# Reading a nanobody's interface with a cupin protein

The starting design is a 119-residue nanobody (VHH) that rests its three CDR loops and part of its framework against the target, a cupin domain-containing protein from Caulobacteraceae. All structures and binding outcomes here are computed predictions, not laboratory measurements.

Target sequence: MTMIALKAGVAVPELTAWGSPETMGGATLEGDVQISGRTLLGTGRSRQSAGWYAATKGRFRLVYPFQEYATLIEGSLSLTDEATGETVWFEPGDSWIIPKGTPMIWEIHDERAVKHFMVSFDDL

Starting nanobody: QVKLQESGGGLVQPGESLTLSCAVSVRLDDFNFFGWYRQAPGKQREMVASIIGESSTFYLDSVKGRFTVSRDNTKNTVKLQMNSLKPEDTAIYYCNAMRGGDVPFLTYWGQGTQVTVSS

This is the structural model for those sequences.
């Protein structure tokens, strides 16, 4: 394996359909959210993985099954931590860290939101 | 297809114990995550406990020290031991599993088992 550069300003690559919030552990609250992505590091069985993720306009709930570090690449996203009630808006270039077990609401305000992600099922 | 089926729910008094089991129709080795979730009437589903690999576990703060998640590879089951049960633990409990493949993070749910702790 060699370095994989995730550079600012490059076009979003071709993404594979991954399903809906329901097939990926969540629940749709509003809209017809479609999820797509591309794995860059790790496999489906890996305890860690990294790649591209996109979700189309809508709202969904997810209780995070893993730790996540992610950077928003495209779109307008707000994230609500349901344990605290806090909502934060993100613009491209902004990053977040979500601990495993956190009950989150995703709201995608534009046609889609695109992120780079790194997740780990392990405790940090 | 992967099927998850929960069992072991029931009606108990406060302070009593229950063991929930989740039967998995395929080998457990193919999964990177097993979780127990619960949903009380009028509330959102919450993760109660999870196990990753053989022994890496997570617990919701309100159940920590009372609940224990484990896996039995020979019976293809995931278990939740629930001790010192409280009325607040009353909910439908769901088994959840996540595996990879062509679609990563693909998630499977059981149909749930009712746990009722009398008030």
């Amino acid at each position: 394996m060699t370095m994989i550069a995730l550079k600012a300003g490059v076009a979003v690559p071709e993404l594979t359909a991954w399903g809906s919030p329901e097939t990926m552990g969540g629940a749709t609250l509003e809209g017809d959210v479609q999820i797509s992505g591309r794995t860059l590091l790790g496999t489906g069985r890996s305890r860690q993985s990294a790649g591209w993720y996109a979700a189309t306009k809508g709202r969904f709930r997810l209780v995070y099954p893993f730790q996540e570090y992610a950077t928003l690449i495209e779109g307008s996203l707000s994230l609500t931590d349901e344990a605290t009630g806090e909502t934060v808006w993100f613009e491209p270039g902004d990053s977040w860290i979500i601990p495993k077990g956190t009950p989150m609401i995703w709201e995608i305000h534009d046609e889609r939101a695109v992120k780079h992600f790194m997740v780990s099922f392990d405790d940090l | 297809q992967v099927k998850l089926q929960e069992s072991g729910g029931g009606l108990v008094q406060p302070g009593e114990s229950l063991t929930l089991s989740c039967a998995v129709s395929v080998r457990l080795d193919d999964f990177n995550f097993f979780g127990w979730y619960r949903q009380a009437p009028g509330k959102q589903r919450e993760m109660v406990a999870s196990i990753i690999g053989e022994s890496s576990t997570f617990y919701l703060d309100s159940v920590k020290g009372r609940f224990t998640v484990s896996r039995d590879n020979t019976k293809n089951t995931v278990k939740l031991q629930m001790n010192s049960l409280k009325p607040e633990d009353t909910a439908i409990y769901y088994c959840n599993a996540m595996r990879g493949g062509d679609v990563p993070f693909l998630t499977y749910w059981g149909q749930g088992t009712q746990v009722t702790v009398s008030s």

Numbering runs sequentially along each chain, following no antibody scheme. The binder's Phe33 and Met98 lie against target Pro65 and Phe121. In CDR3, Phe105 meets a hydrophobic patch formed by target Trp18, Met24, Phe66, Phe117, Val119 and Phe121, while the framework touches target Arg61 and Val63. Each trial mutates the best design so far, the template, and is compared with it.

## Trial 1: F33W/T107H

Does F33W/T107H give better affinity than the template has? No, predicted affinity is far poorer.

In the template, Phe33 touches target Pro65 and Phe121, and Thr107 lies along target Met24 and Gly25, hydrogen-bonding to the backbones of Thr23 and Gly25. The larger rings may crowd these sites, but the variant cannot be placed reliably, so the cause is uncertain.

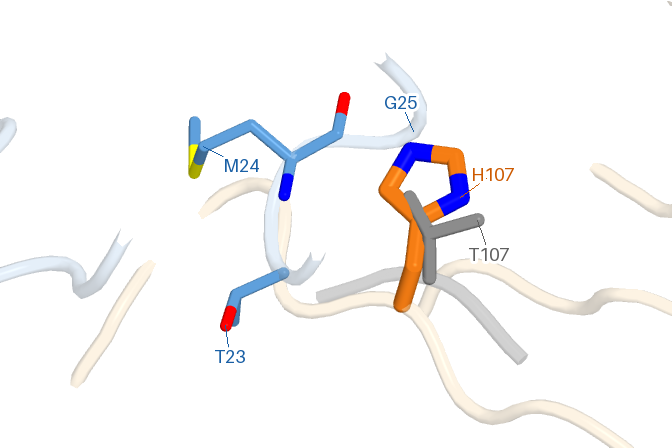
T107H beside target Thr23, Met24 and Gly25, with the old side chain gray, the new one orange and target residues blue. The close-ups each come from a single predicted structure, whose polar contacts are dashed; the text counts only contacts that most of the models share.

## Trial 2: V103G/L106V

How would V103G/L106V change the interaction with the target? It is predicted to strengthen it, and both mutations enter the template.

Binder Val103 rests on target Trp18, which Gly103 only grazes, and Val106 loses Leu106's faint contact with target Thr23. The pose shifts, leaving binder Pro104 spread across the hydrophobic patch. Glycine's flexibility may help CDR3 settle, though neither mutation is tested alone.

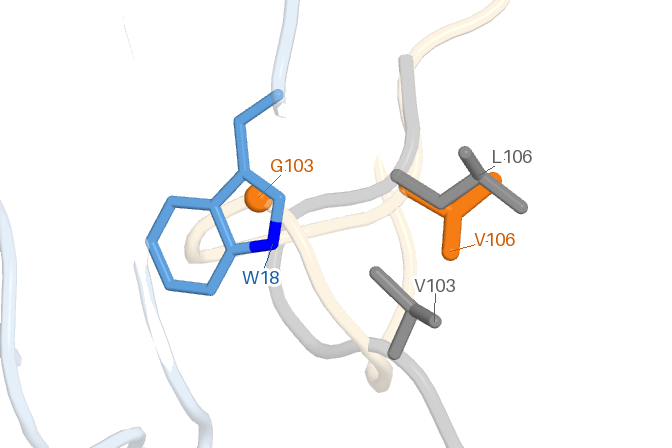
V103G/L106V with target Trp18, the old binder overlaid on the new pose.

## Trial 3: D29R/F105P

Can you say whether D29R/F105P raises binding? It doesn't; predicted binding falls sharply.

Binder Phe105 now spans target Arg47, Gln48, Ser49, Phe66, Val119 and Phe121, whereas Pro105 reaches only Trp18 and Met24. In CDR1, Asp29 brushes target Arg45, and Arg29 finds no lasting partner. Losing the broad aromatic contact is a plausible cause, although a positive charge near target Arg45 could also hurt.

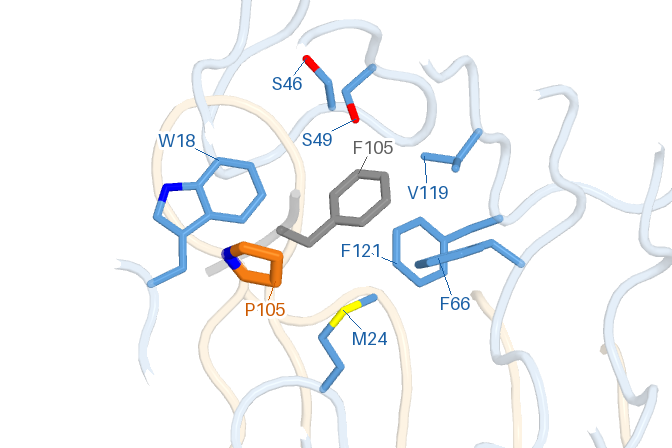
F105P among target Trp18, Met24, Phe66, Val119 and Phe121.

## Trial 4: D30N/G101Y

Does D30N/G101Y improve on the template's affinity? No, modelled affinity is much poorer.

Neutral Asn30 gives up binder Asp30's salt bridge with target Arg45. Where Gly101 skims the surface, Tyr101 presses against target Met24, Tyr53, Phe66, Phe117 and Val119. The pose shifts, and binder Pro104 leaves target Met24. The tyrosine may be competing for an occupied patch, but its effect cannot be separated from the lost charge.

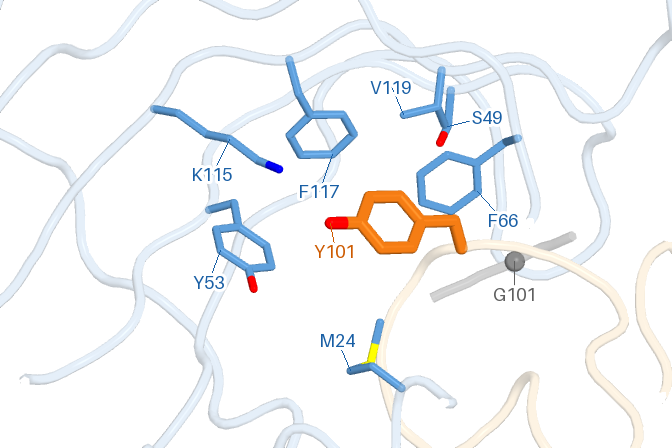
G101Y near target Met24, Tyr53, Phe66 and Phe117, the old binder overlaid on the new pose.

## Trial 5: F33I/G100R

What would F33I/G100R do to the interaction? It is expected to weaken it greatly.

The template's Phe33 covers target Pro65 and Phe121, and its Gly100 shares a backbone hydrogen bond with target Gly44. No dependable pose emerges for the variant. Arginine may not fit where the backbones approach so closely, and branched isoleucine may substitute poorly for the ring.

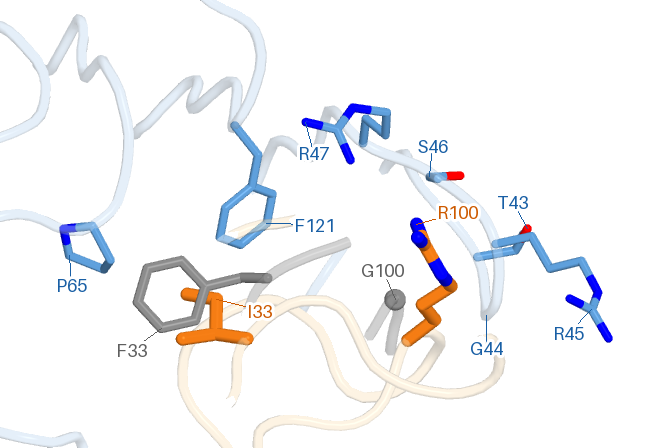
F33I/G100R with target Gly44, Arg45, Pro65 and Phe121.

## Trial 6: F58Y/P104L

Does F58Y/P104L raise binding? It doesn't; computed binding drops steeply.

Binder Phe58 contacts target Val63 and Gly101. Pro104 sits against target Trp18, Met24, Phe66, Phe117 and Val119, its backbone hydrogen-bonded to Ser49. Proline's rigid ring may hold CDR3 in a shape that leucine cannot maintain. With the variant's placement uncertain, however, tyrosine's added hydroxyl remains a suspect too.

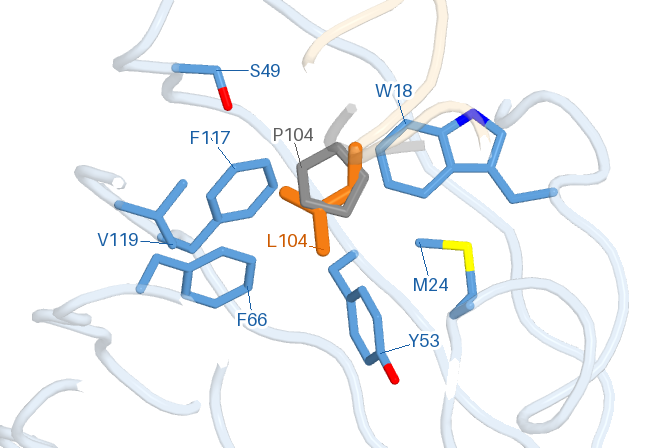
P104L among target Trp18, Met24, Ser49, Phe66, Phe117 and Val119.

## Trial 7: F33W/G103R

Is affinity better with F33W/G103R than with the template? No, it is predicted to be far poorer.

Binder Gly103 lightly touches target Trp18, Met24 and Thr39, so arginine would bring bulk and charge to a largely nonpolar spot. Tryptophan again enlarges the ring facing target Pro65 and Phe121. Either could disrupt the fit, and there is no trustworthy pose to distinguish them.

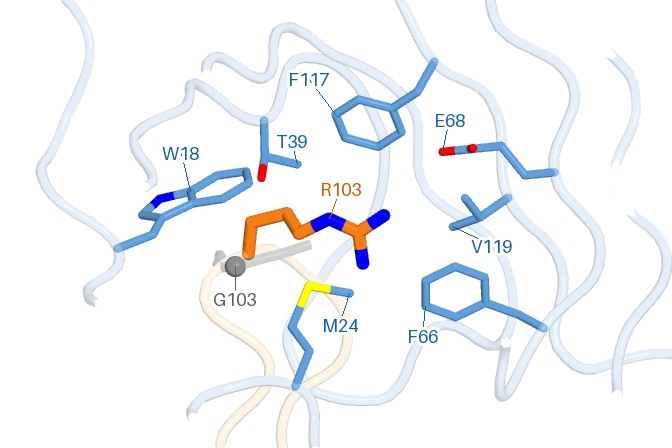
G103R near target Trp18, Met24, Thr39 and Phe66.

## Trial 8: N32L/T107A

How would N32L/T107A alter the interaction? It would greatly strengthen the modelled interaction, and the pair is carried forward.

Binder Asn32 hydrogen-bonds to target Ser46's backbone and touches Arg47 and Phe121; Leu32 instead leans on target Arg45. Thr107 only grazes target Thr23 and Met24 in this template, whereas Ala107 bonds backbone to backbone with Thr23 and nestles against Met24. The pose shifts, restoring framework contacts with target Arg61 and Val63 while breaking binder Asp30's salt bridge.

Leucine may suit the arginine's hydrocarbon stem, and alanine may let the backbones draw closer, but the credit belongs to the pair.

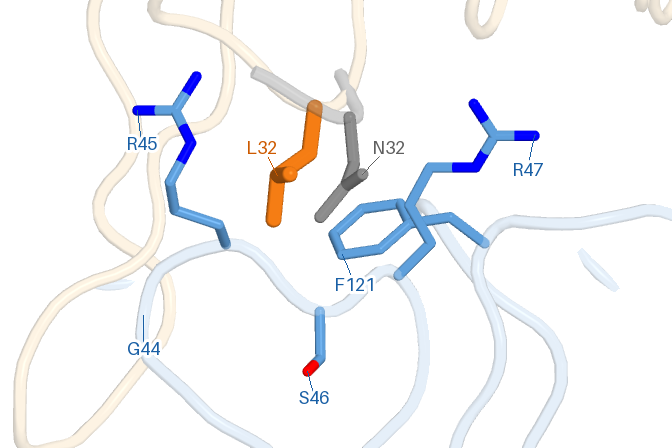
N32L beside target Arg45, Ser46, Arg47 and Phe121.

## Trial 9: L32P/I52V

Would you say L32P/I52V raises binding? It doesn't; it lowers predicted binding.

Binder Pro32 keeps leucine's contact with target Arg45 and adds Ser46, Arg47 and Phe121. Shortening Ile52 to valine retains target Phe121 but loses Arg47. Framework contacts with target Val63 and Lys100 also disappear, as does a hydrogen bond to Arg61, and these losses may outweigh the gains.

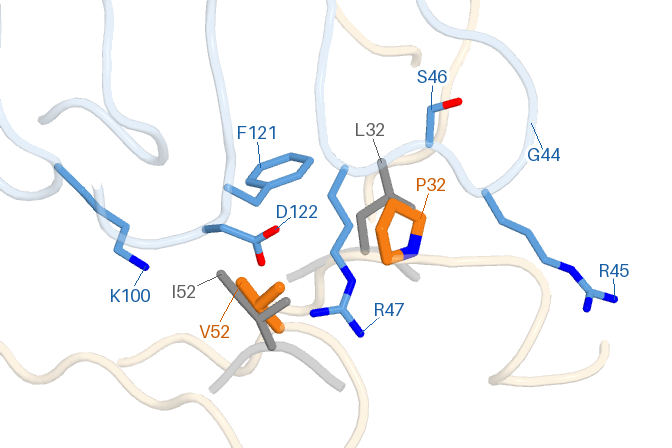
L32P/I52V with target Arg45, Ser46, Arg47 and Phe121.

## Trial 10: L32D/D102Y

Does L32D/D102Y give the binder better affinity? No, computed affinity is far poorer.

Asp32 trades leucine's contact with target Arg45 for a salt bridge to Arg47 and contact with Phe121. Binder Asp102 has no stable partner, but Tyr102 enters the hydrophobic patch and hydrogen-bonds to target Gly44 and Lys115. These attractive contacts belong to a different pose, suggesting that they come at the expense of a better overall arrangement.

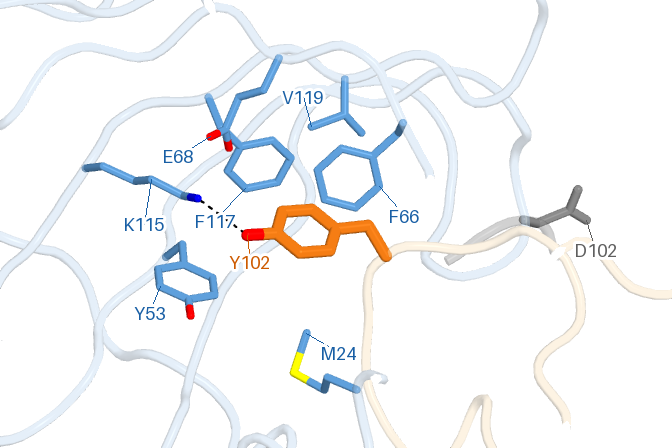
D102Y near target Met24, Phe66, Lys115 and Phe117, the old binder overlaid on the new pose.

## Trial 11: G101A

How would G101A affect the interaction? It likely wouldn't change it, according to the prediction, so the template stays.

Like the glycine it replaces, binder Ala101 just brushes target Thr43 and Gly44. Elsewhere, binder Met47 exchanges target Lys100 for Val63. The added methyl group seems to find little to grip or collide with.

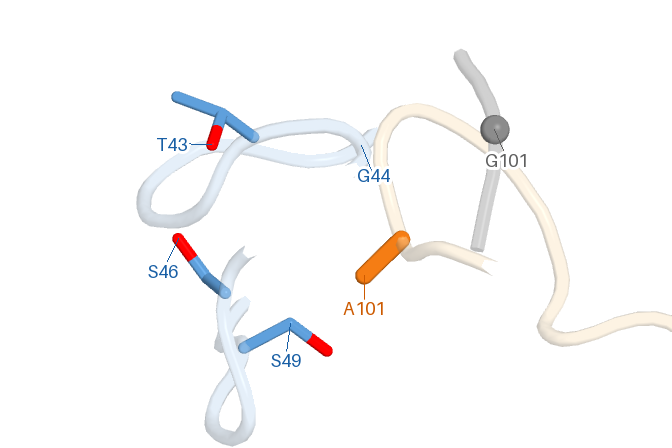
G101A beside target Thr43 and Gly44, the old binder overlaid on the new pose.

## Trial 12: S50I

Can you tell whether S50I raises binding? It doesn't; expected binding is much lower.

Binder Ser50, in CDR2, makes only glancing contact with target Lys100, yet this mutation alone leaves the complex without a reliable pose. A larger, branched, nonpolar side chain may crowd the interface or disturb the binder's own packing. Light contact need not mean spare room.

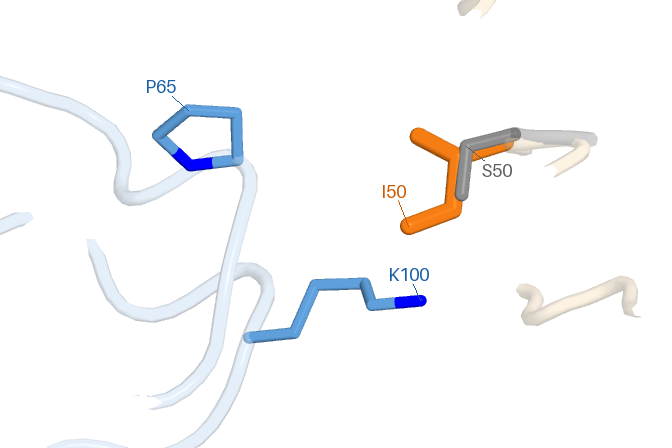
S50I near target Pro65 and Lys100, the variant overlaid on the template's pose.

## Trial 13: I52S

Does I52S give better affinity than the template has? Yes, predicted affinity is better, and this variant becomes the template.

Binder Ile52 lies against target Arg47 and Phe121. Ser52 still touches Phe121 and adds hydrogen bonds to its backbone and to target Asp122, which binder Ser56 now also reaches. A small hydroxyl side chain apparently suits this edge by satisfying polar groups that isoleucine cannot.

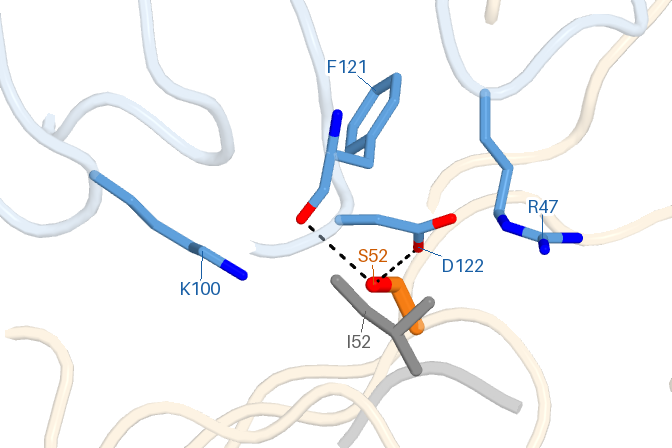
I52S with target Arg47, Lys100, Phe121 and Asp122.

## Trial 14: M98I/G101T

How would M98I/G101T change the interaction? The modelled interaction stays about the same, and neither mutation is kept.

Binder Ile98 touches target Pro65 and Phe121 just as methionine does, and Thr101 preserves glycine's backbone hydrogen bond with target Gly44. One nonpolar side chain appears to stand in for another, while the backbone bond seems not to require glycine.

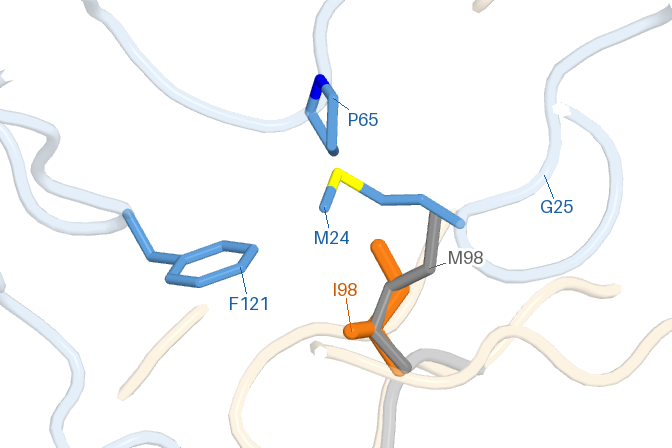
M98I near target Met24, Gly25, Pro65 and Phe121.

## Trial 15: F33T/G101N

Does F33T/G101N raise binding? It doesn't; predicted binding is flat, and the template is unchanged.

Binder Thr33 keeps target Phe121 but loses Pro65, and Asn101 merely skims target Gly44 in place of the backbone bond. Binder Ser50 and Ser52 gain hydrogen bonds to target Lys100, while Ser52's bond to target Asp122 and Asp102's salt bridge to target Arg45 vanish. Gains and losses may cancel.

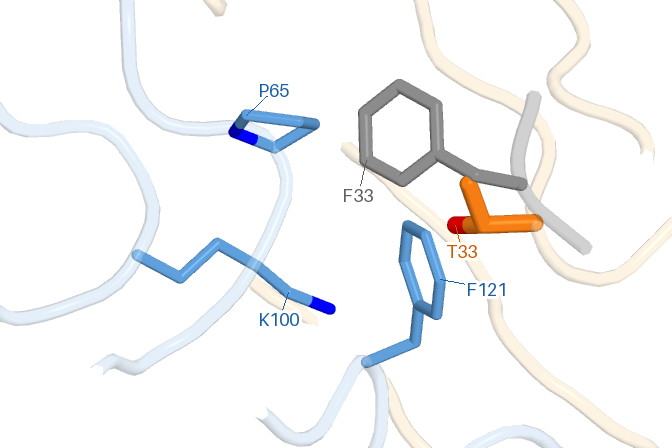
F33T beside target Pro65, Lys100 and Phe121.

## Trial 16: G101K

Does G101K improve affinity over the template? No, computed affinity is about equal, so glycine stays.

Binder Lys101 retains the backbone hydrogen bond to target Gly44 and adds one to the backbone of target Arg45. Neither uses lysine's side chain, which may explain why its length and charge matter so little.

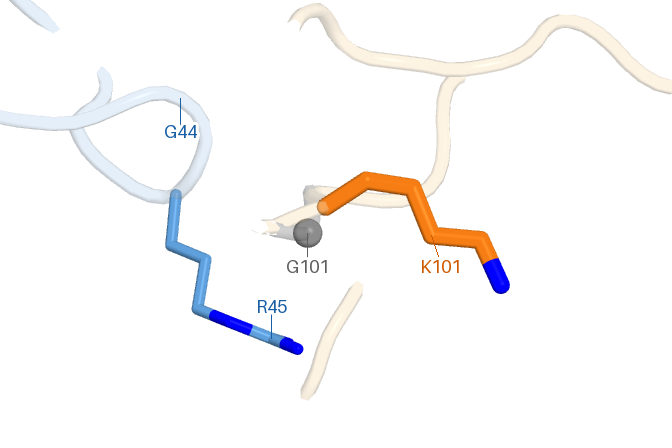
G101K beside target Gly44 and Arg45.

## The resulting design

The best design comes from trial 13. It carries N32L/I52S/V103G/L106V/T107A and is predicted to bind far better than the start, with a confidently modelled interface.

Final nanobody: QVKLQESGGGLVQPGESLTLSCAVSVRLDDFLFFGWYRQAPGKQREMVASISGESSTFYLDSVKGRFTVSRDNTKNTVKLQMNSLKPEDTAIYYCNAMRGGDGPFVAYWGQGTQVTVSS

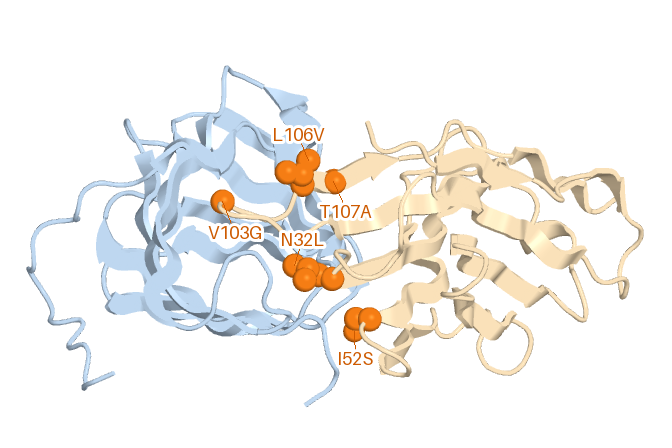
The whole final complex, with the target pale blue, the binder pale orange and side chains that differ from the start as orange spheres.

## What this target wants from a binder

The predictions favor a nonpolar core ringed by hydrogen bonds. Binder Leu32, Phe33, Met98 and Phe105 gather around target Phe121, while Pro104 covers target Trp18 and Met24. Binder Tyr37, Gln44, Met47 and Phe58 extend the interface across target Arg61, Val63, Lys100 and Gly101. The core has some latitude, since variants with Ile98 or Thr33 hold level.

At the rim, they favor small side chains. The clearest case is binder Ser52, bonding to target Phe121's backbone and to Asp122. Ala107, whose backbone pairs with target Thr23, is favored together with Leu32, as is Gly103 with Val106. Binder position 101, beside target Gly44, accepts alanine, threonine, asparagine or lysine without clear gain.

The predictions argue against isoleucine at binder position 50. More tentatively, because these mutations come in pairs, they disfavor proline or aspartate at 32, tryptophan or isoleucine at 33, arginine at 100 or 103, histidine at 107, and giving up Pro104 or Phe105. Variants with tyrosine at 101 or 102 reach the hydrophobic patch but alter the pose and fare much worse, so a new contact is best judged by what happens to the whole interface.